Researcher: The target is a plasmid stabilization protein from an unclassified Devosia: MRWSREATKNLVELEAFLARNRPPAAARAAQIILEGVRQLRTFPASGRPADDTIDGTRDLIVPFGDGGYDIRYVLIDDDVVINAIRHTRQAGF

The starting nanobody, numbered sequentially along its chain, is: QVQLVESGGGLVQVGGSLRLSCVVSGSEGELIDIGWYRQAPGKRREMVADIIGASLTDYAGSVKGRFTISRDNAKKTSYLQMNNVKPEDTGVYYCRLNYDGSYWGQGTQVTVSS

Modeller: All structures and outcomes here are computed, and none has been tested experimentally.

Researcher: What does A54L, in the nanobody's CDR2, do?

Modeller: It comes out level with the starting design in the prediction. Leucine keeps alanine's backbone hydrogen bond to target Glu15 and adds packing against Val12 and Glu15, with no evident benefit. The start remains the template, the design that mutants are built on and compared with.

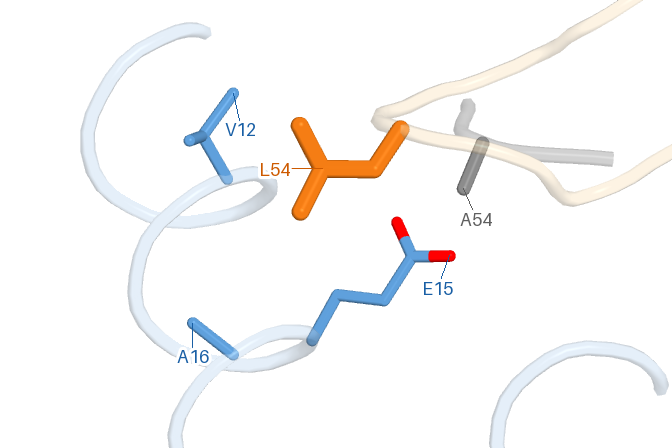
A54L beside target Val12, Glu15 and Ala16, with the old side chain gray, the new one orange and target residues blue. Each close-up shows one of several predicted models, with close polar atoms joined by dashes; the text follows the consensus of the predictions, so the two can differ.

Researcher: And I32P, in CDR1?

Modeller: That falls far behind. Ile32 rests against target Trp3, Thr8 and Leu11, whereas the mutant has no reliable placement. Proline probably covers less of that surface and constrains the loop's backbone.

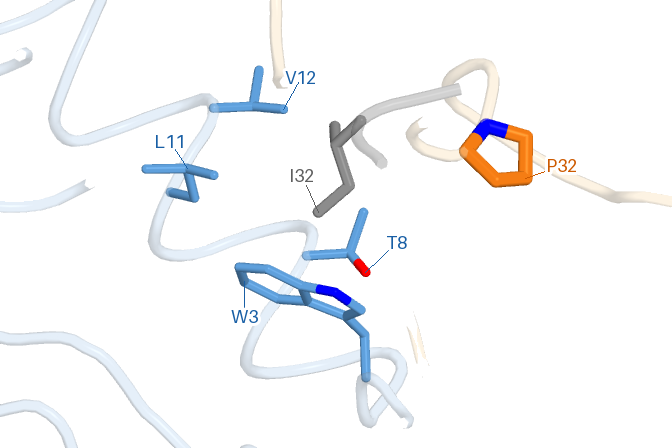
I32P laid onto the template's pose, near target Trp3, Thr8, Leu11 and Val12.

Researcher: How about S102D, in CDR3?

Modeller: It comes out behind. Ser102 only grazes target Met1 and Arg2, and with aspartate the binding position becomes uncertain. A negative charge might seem to suit Arg2, so these contacts leave the loss unexplained.

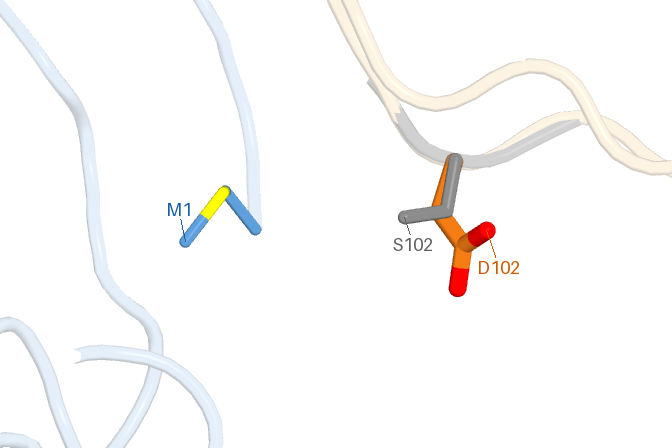
S102D overlaid on the template's pose, near target Met1.

Researcher: What if I52W accompanies A54L in CDR2?

Modeller: The pair lands far behind, with no dependable docking. Ile52 sits against target Leu34, Val37 and Arg41. Since A54L alone is neutral, the likely problem is tryptophan being too bulky there.

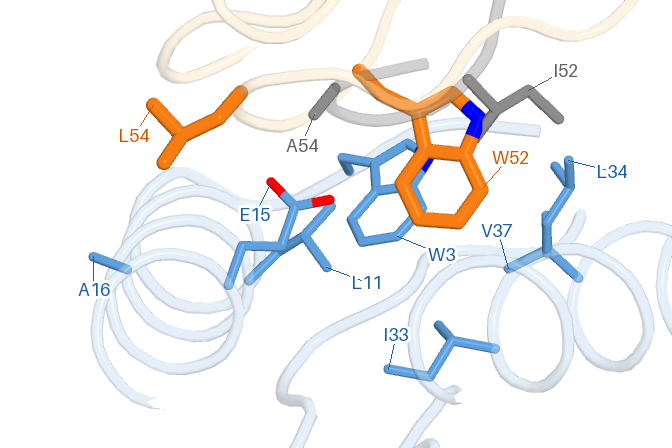
I52W and A54L among target Trp3, Leu11, Glu15, Ala16, Ile33, Leu34 and Val37.

Researcher: How does I32Y fare with T57I, in CDR2?

Modeller: This mutant comes out ahead and becomes the template. The nanobody shifts: Tyr32 lies against target Thr8 and Val12, leaving Trp3 and Leu11, while Ile57 brushes Leu34, where threonine had no stable contact.

Binder Asp33 trades its hydrogen bond to Trp3 and salt bridge to Arg41 for a hydrogen bond to Thr8. Binder Ser55 gains a backbone hydrogen bond to Glu15, and Asn98 leaves target Met1. Neither mutation can be credited separately.

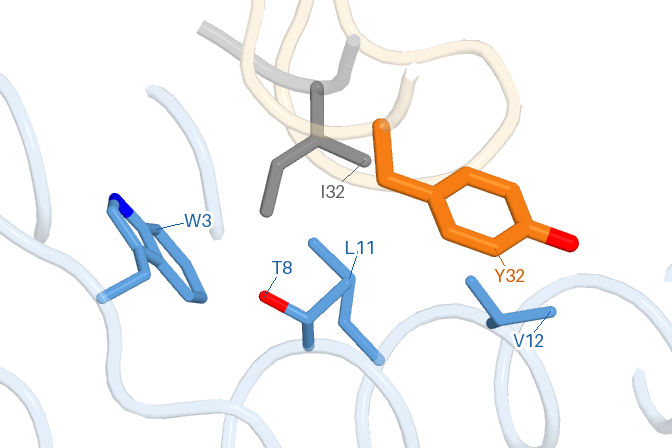
I32Y with target Trp3, Thr8, Leu11 and Val12.

Researcher: What about L56F and D58L, both in CDR2?

Modeller: They put the mutant far behind, without a credible pose. Leu56 nestles among target Leu11, Glu15, Ala30 and Ile33, and Asp58 forms salt bridges with Arg38 and Arg41. Phenylalanine may crowd the first site, while leucine removes the charge from the second.

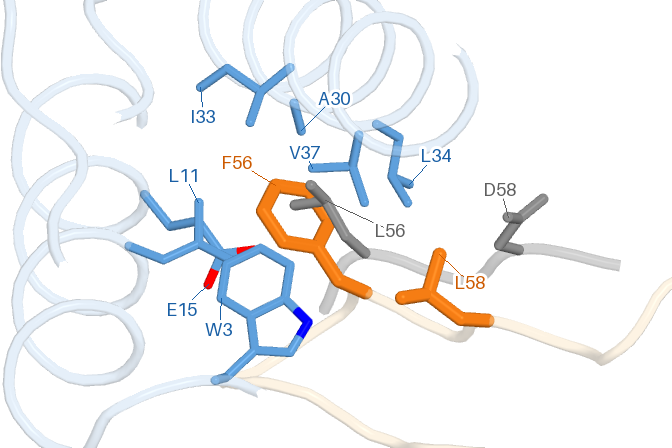
L56F and D58L amid target Trp3, Leu11, Glu15, Ala30, Ile33, Leu34 and Val37.

Researcher: And G53Y in CDR2, with R96Q in CDR3?

Modeller: The prediction puts it far behind and cannot place it confidently. Gly53 skims target Leu11, Val12 and Glu15, perhaps leaving no room for a ring. Arg96 hydrogen-bonds to the backbone of target Met1, which the shorter glutamine might not reach. Either could matter.

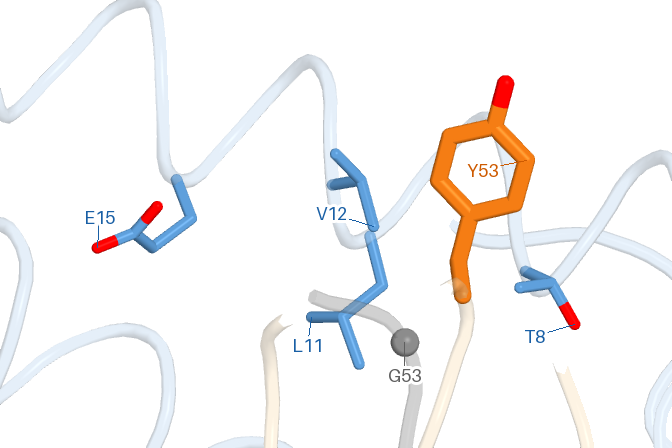
G53Y near target Thr8, Leu11, Val12 and Glu15.

Researcher: What does A54L do on the current template?

Modeller: Here it comes out ahead and is kept. Ala54 already touches target Val12; leucine extends the packing to Glu15 and Ala16, preserving the backbone bond to Glu15. Binder Asn98 gains a hydrogen bond to the backbone of Trp3, though Asp33 loses its hold on Thr8 and Leu56 its packing on Glu15. The shifted pose plausibly lets leucine cover more of the helix, so a mutation's value can depend on its background.

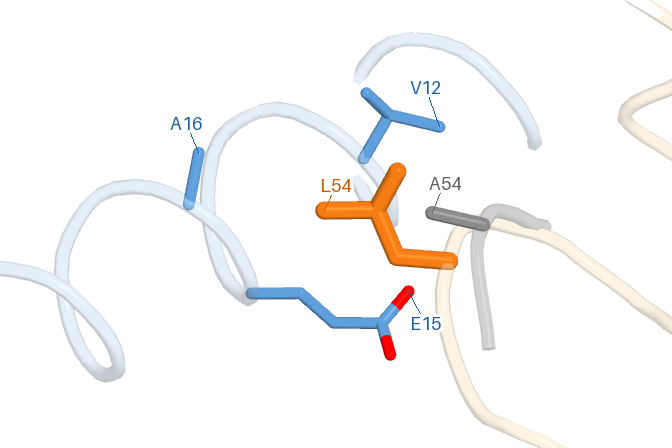
A54L against target Val12, Glu15 and Ala16.

Researcher: How about G53N with D33S, in CDR1?

Modeller: That ends up far behind, its placement unresolved. Asp33 now only grazes target Trp3 and Thr8, and Gly53 still skims the helix. Filling glycine's space may be the trouble, but serine's effect isn't isolated.

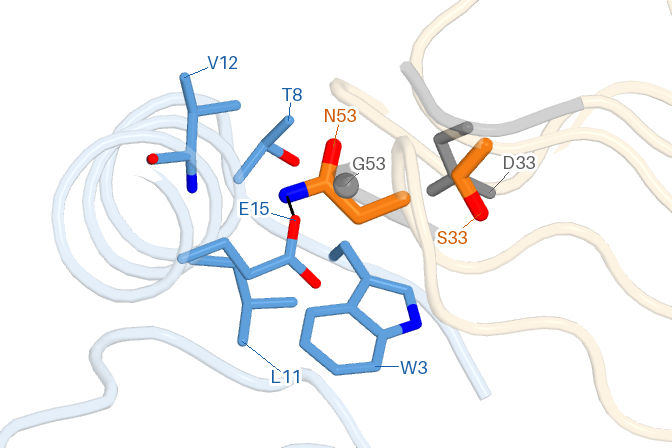
G53N and D33S near target Trp3, Thr8, Leu11, Val12 and Glu15.

Researcher: What happens with D58Y?

Modeller: It drops far behind. Tyrosine retains the contact with target Leu34 and lies against Arg38 and Arg41, but aspartate's salt bridges to them disappear. Packing apparently cannot replace charge pairing here.

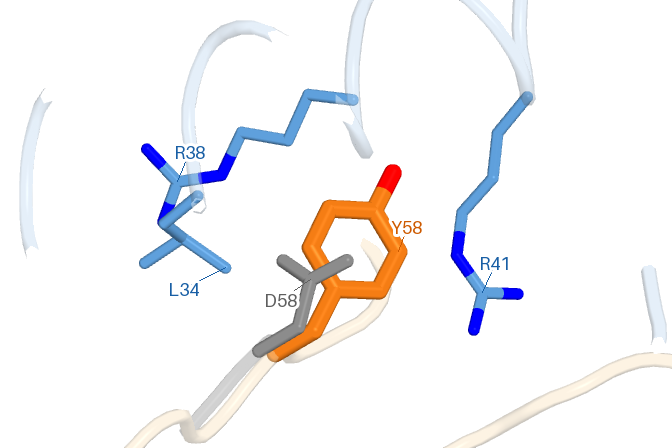
D58Y beside target Leu34, Arg38 and Arg41.

Researcher: And D33N?

Modeller: It moves ahead, giving a new template. Where aspartate only brushes target Trp3 and Thr8, asparagine hydrogen-bonds to Thr8. With no salt bridge left at this position, a neutral amide may be easier to bury. Binder Asn98 also gains a bond to the backbone of Met1 and packs against Arg2 and Trp3, while Ile52 loses contact with target Leu11.

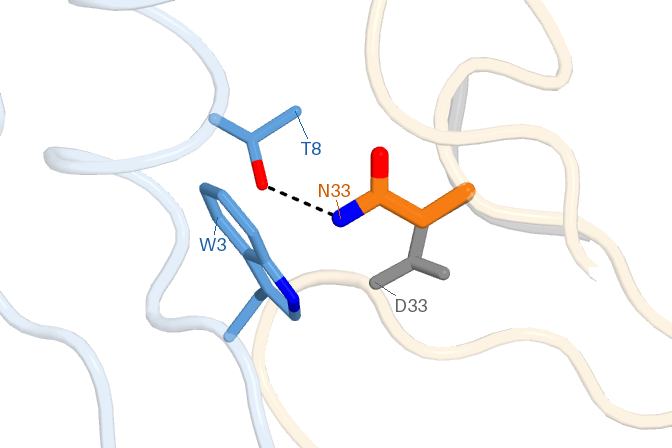
D33N with target Trp3 and Thr8.

Researcher: What about Y32N together with G53L?

Modeller: The mutant trails far behind and finds no convincing pose. It gives up the ring lying on target Thr8 and Val12 and adds bulk where glycine nearly meets the helix. Either change could be responsible.

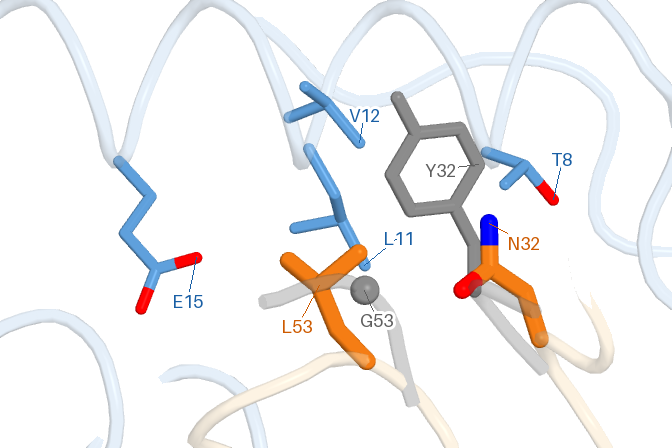
G53L and Y32N near target Thr8, Leu11, Val12 and Glu15.

Researcher: And Y32K?

Modeller: This comes out behind. Lysine keeps tyrosine's contact with target Thr8 but misses Val12. Binder Leu54 also loses its packing on Glu15 and Ala16, and Tyr99 on Arg5. A flexible, charged chain seems a poorer support than the broad ring.

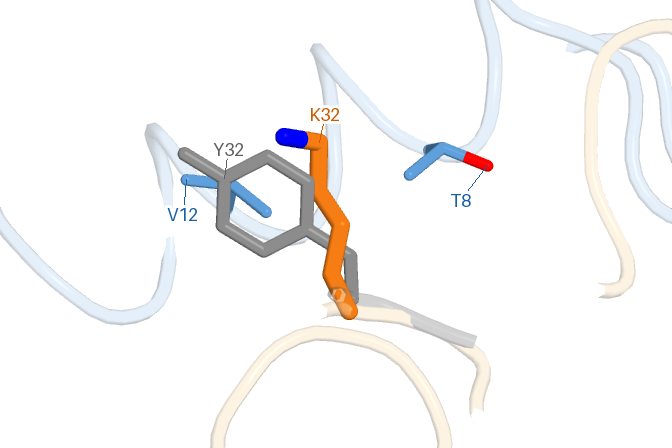
Y32K beside target Thr8 and Val12.

Researcher: How do L54Y and S55Y fare in CDR2?

Modeller: Together they fall far behind. Both keep their backbone bonds to target Glu15, but Tyr54 loses leucine's packing on Val12 and Ala16. Tyr55 packs against Glu15 and Ala19, yet lacks serine's side-chain hydrogen bond to Glu15. Binder Asn98 also stops packing on Trp3. Adjacent rings may fit this turn poorly.

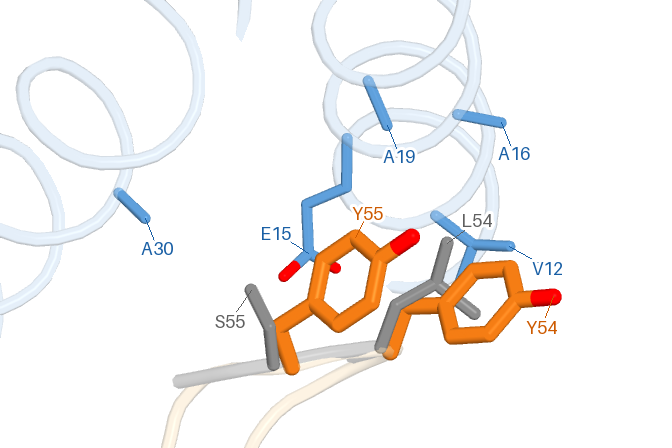
L54Y and S55Y with target Val12, Glu15, Ala16, Ala19 and Ala30.

Researcher: What does N98Y do in CDR3?

Modeller: The prediction places it behind. Asn98 hydrogen-bonds to the backbone of target Met1 and Trp3 and rests against Arg2 and Trp3. Tyrosine retains only the Trp3 packing, suggesting that this exposed backbone favors an amide partner.

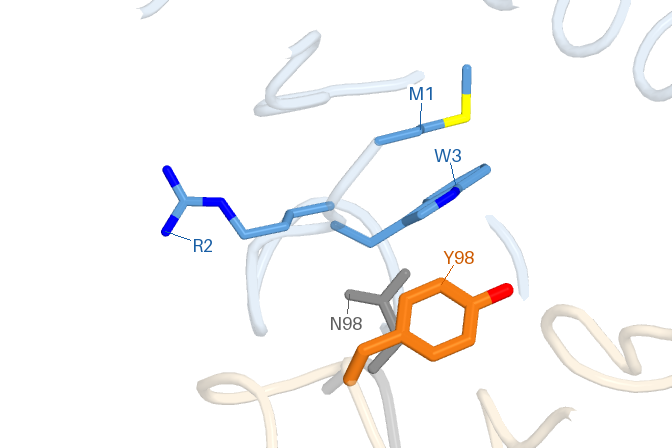
N98Y near target Met1, Arg2 and Trp3.

Researcher: And Y99D with S102I, both in CDR3?

Modeller: This pair comes out ahead and is carried forward. Asp99 has no lasting target contact, giving up tyrosine's packing on Arg5 and Thr8. Ile102 packs against target Arg2, which serine doesn't steadily reach, and framework Met47 now meets Arg41. Binder Asn98 loses its bond to Met1, and Asp100 its backbone bond to Trp3. Isoleucine against arginine's nonpolar stem may help, but the contacts don't fully explain the gain or separate the mutations.

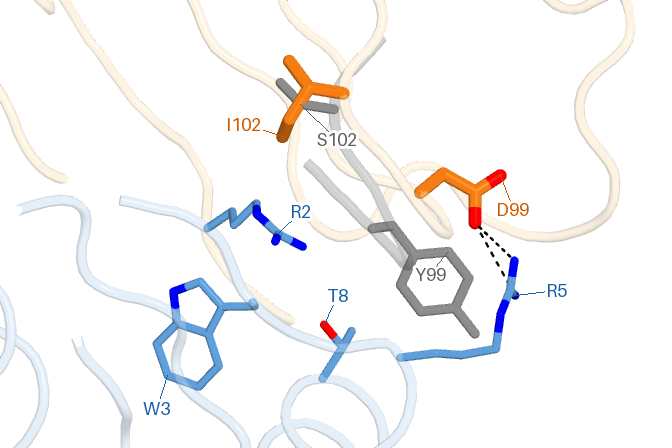
Y99D and S102I with target Arg2, Trp3, Arg5 and Thr8.

Researcher: What about N98S?

Modeller: It comes out behind. Serine merely grazes target Trp3, losing asparagine's hydrogen bond to that backbone and its packing on Arg2. It is probably too short.

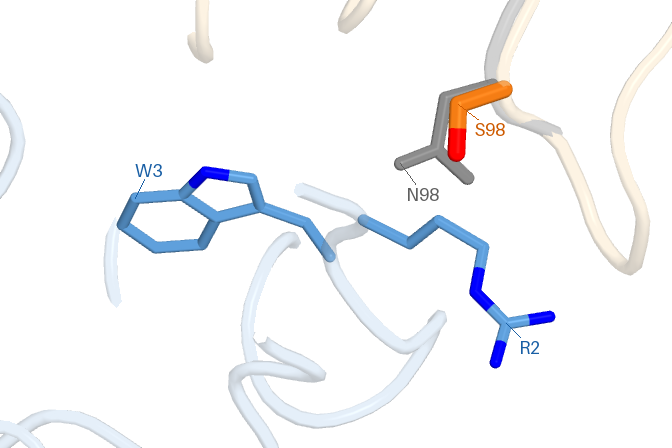
N98S beside target Arg2 and Trp3.

Researcher: Which design is best overall?

Modeller: The one carrying I32Y, D33N, A54L, T57I, Y99D and S102I, which comes out far ahead of the start, with a confidently predicted interface: QVQLVESGGGLVQVGGSLRLSCVVSGSEGELYNIGWYRQAPGKRREMVADIIGLSLIDYAGSVKGRFTISRDNAKKTSYLQMNNVKPEDTGVYYCRLNDDGIYWGQGTQVTVSS

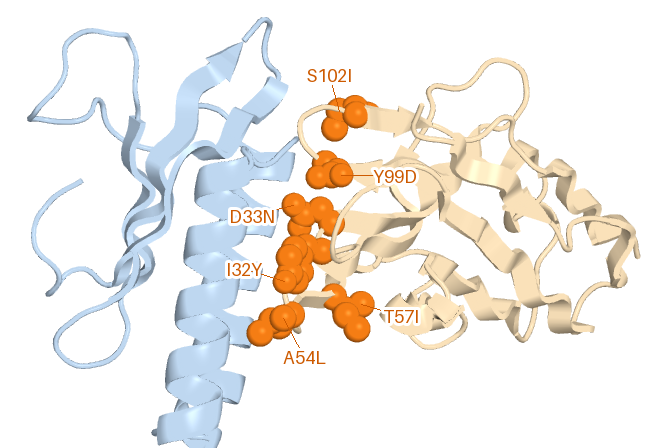
The final complex, with the target pale blue, the binder pale orange and side chains differing from the start as orange spheres.

Researcher: What does this target want from a binder?

Modeller: The predictions favor nonpolar cover for its helices: binder Tyr32 on Thr8 and Val12, Leu54 on Val12, Glu15 and Ala16, and Leu56 among Leu11, Ala30, Ile33 and Leu34.

They favor acids facing its arginines, above all binder Asp58 at Arg38 and Arg41, alongside Asp50 at Arg41 and Asp100 at Arg5. Neutral polar groups supply hydrogen bonds, from binder Asn33 to Thr8 and Ser55 to Glu15. At the target's N-terminus, binder Arg96 and Asn98 hold the backbone, while Ile52 packs on Trp3 and Ile102 on Arg2.

They argue against losing the charge at binder position 58, proline or lysine at 32, tyrosine or serine at 98, and aspartate at 102. Replacing Gly53 or putting aromatic rings at 52, 54, 55 or 56 also looks unfavorable, though that evidence comes only from paired mutations.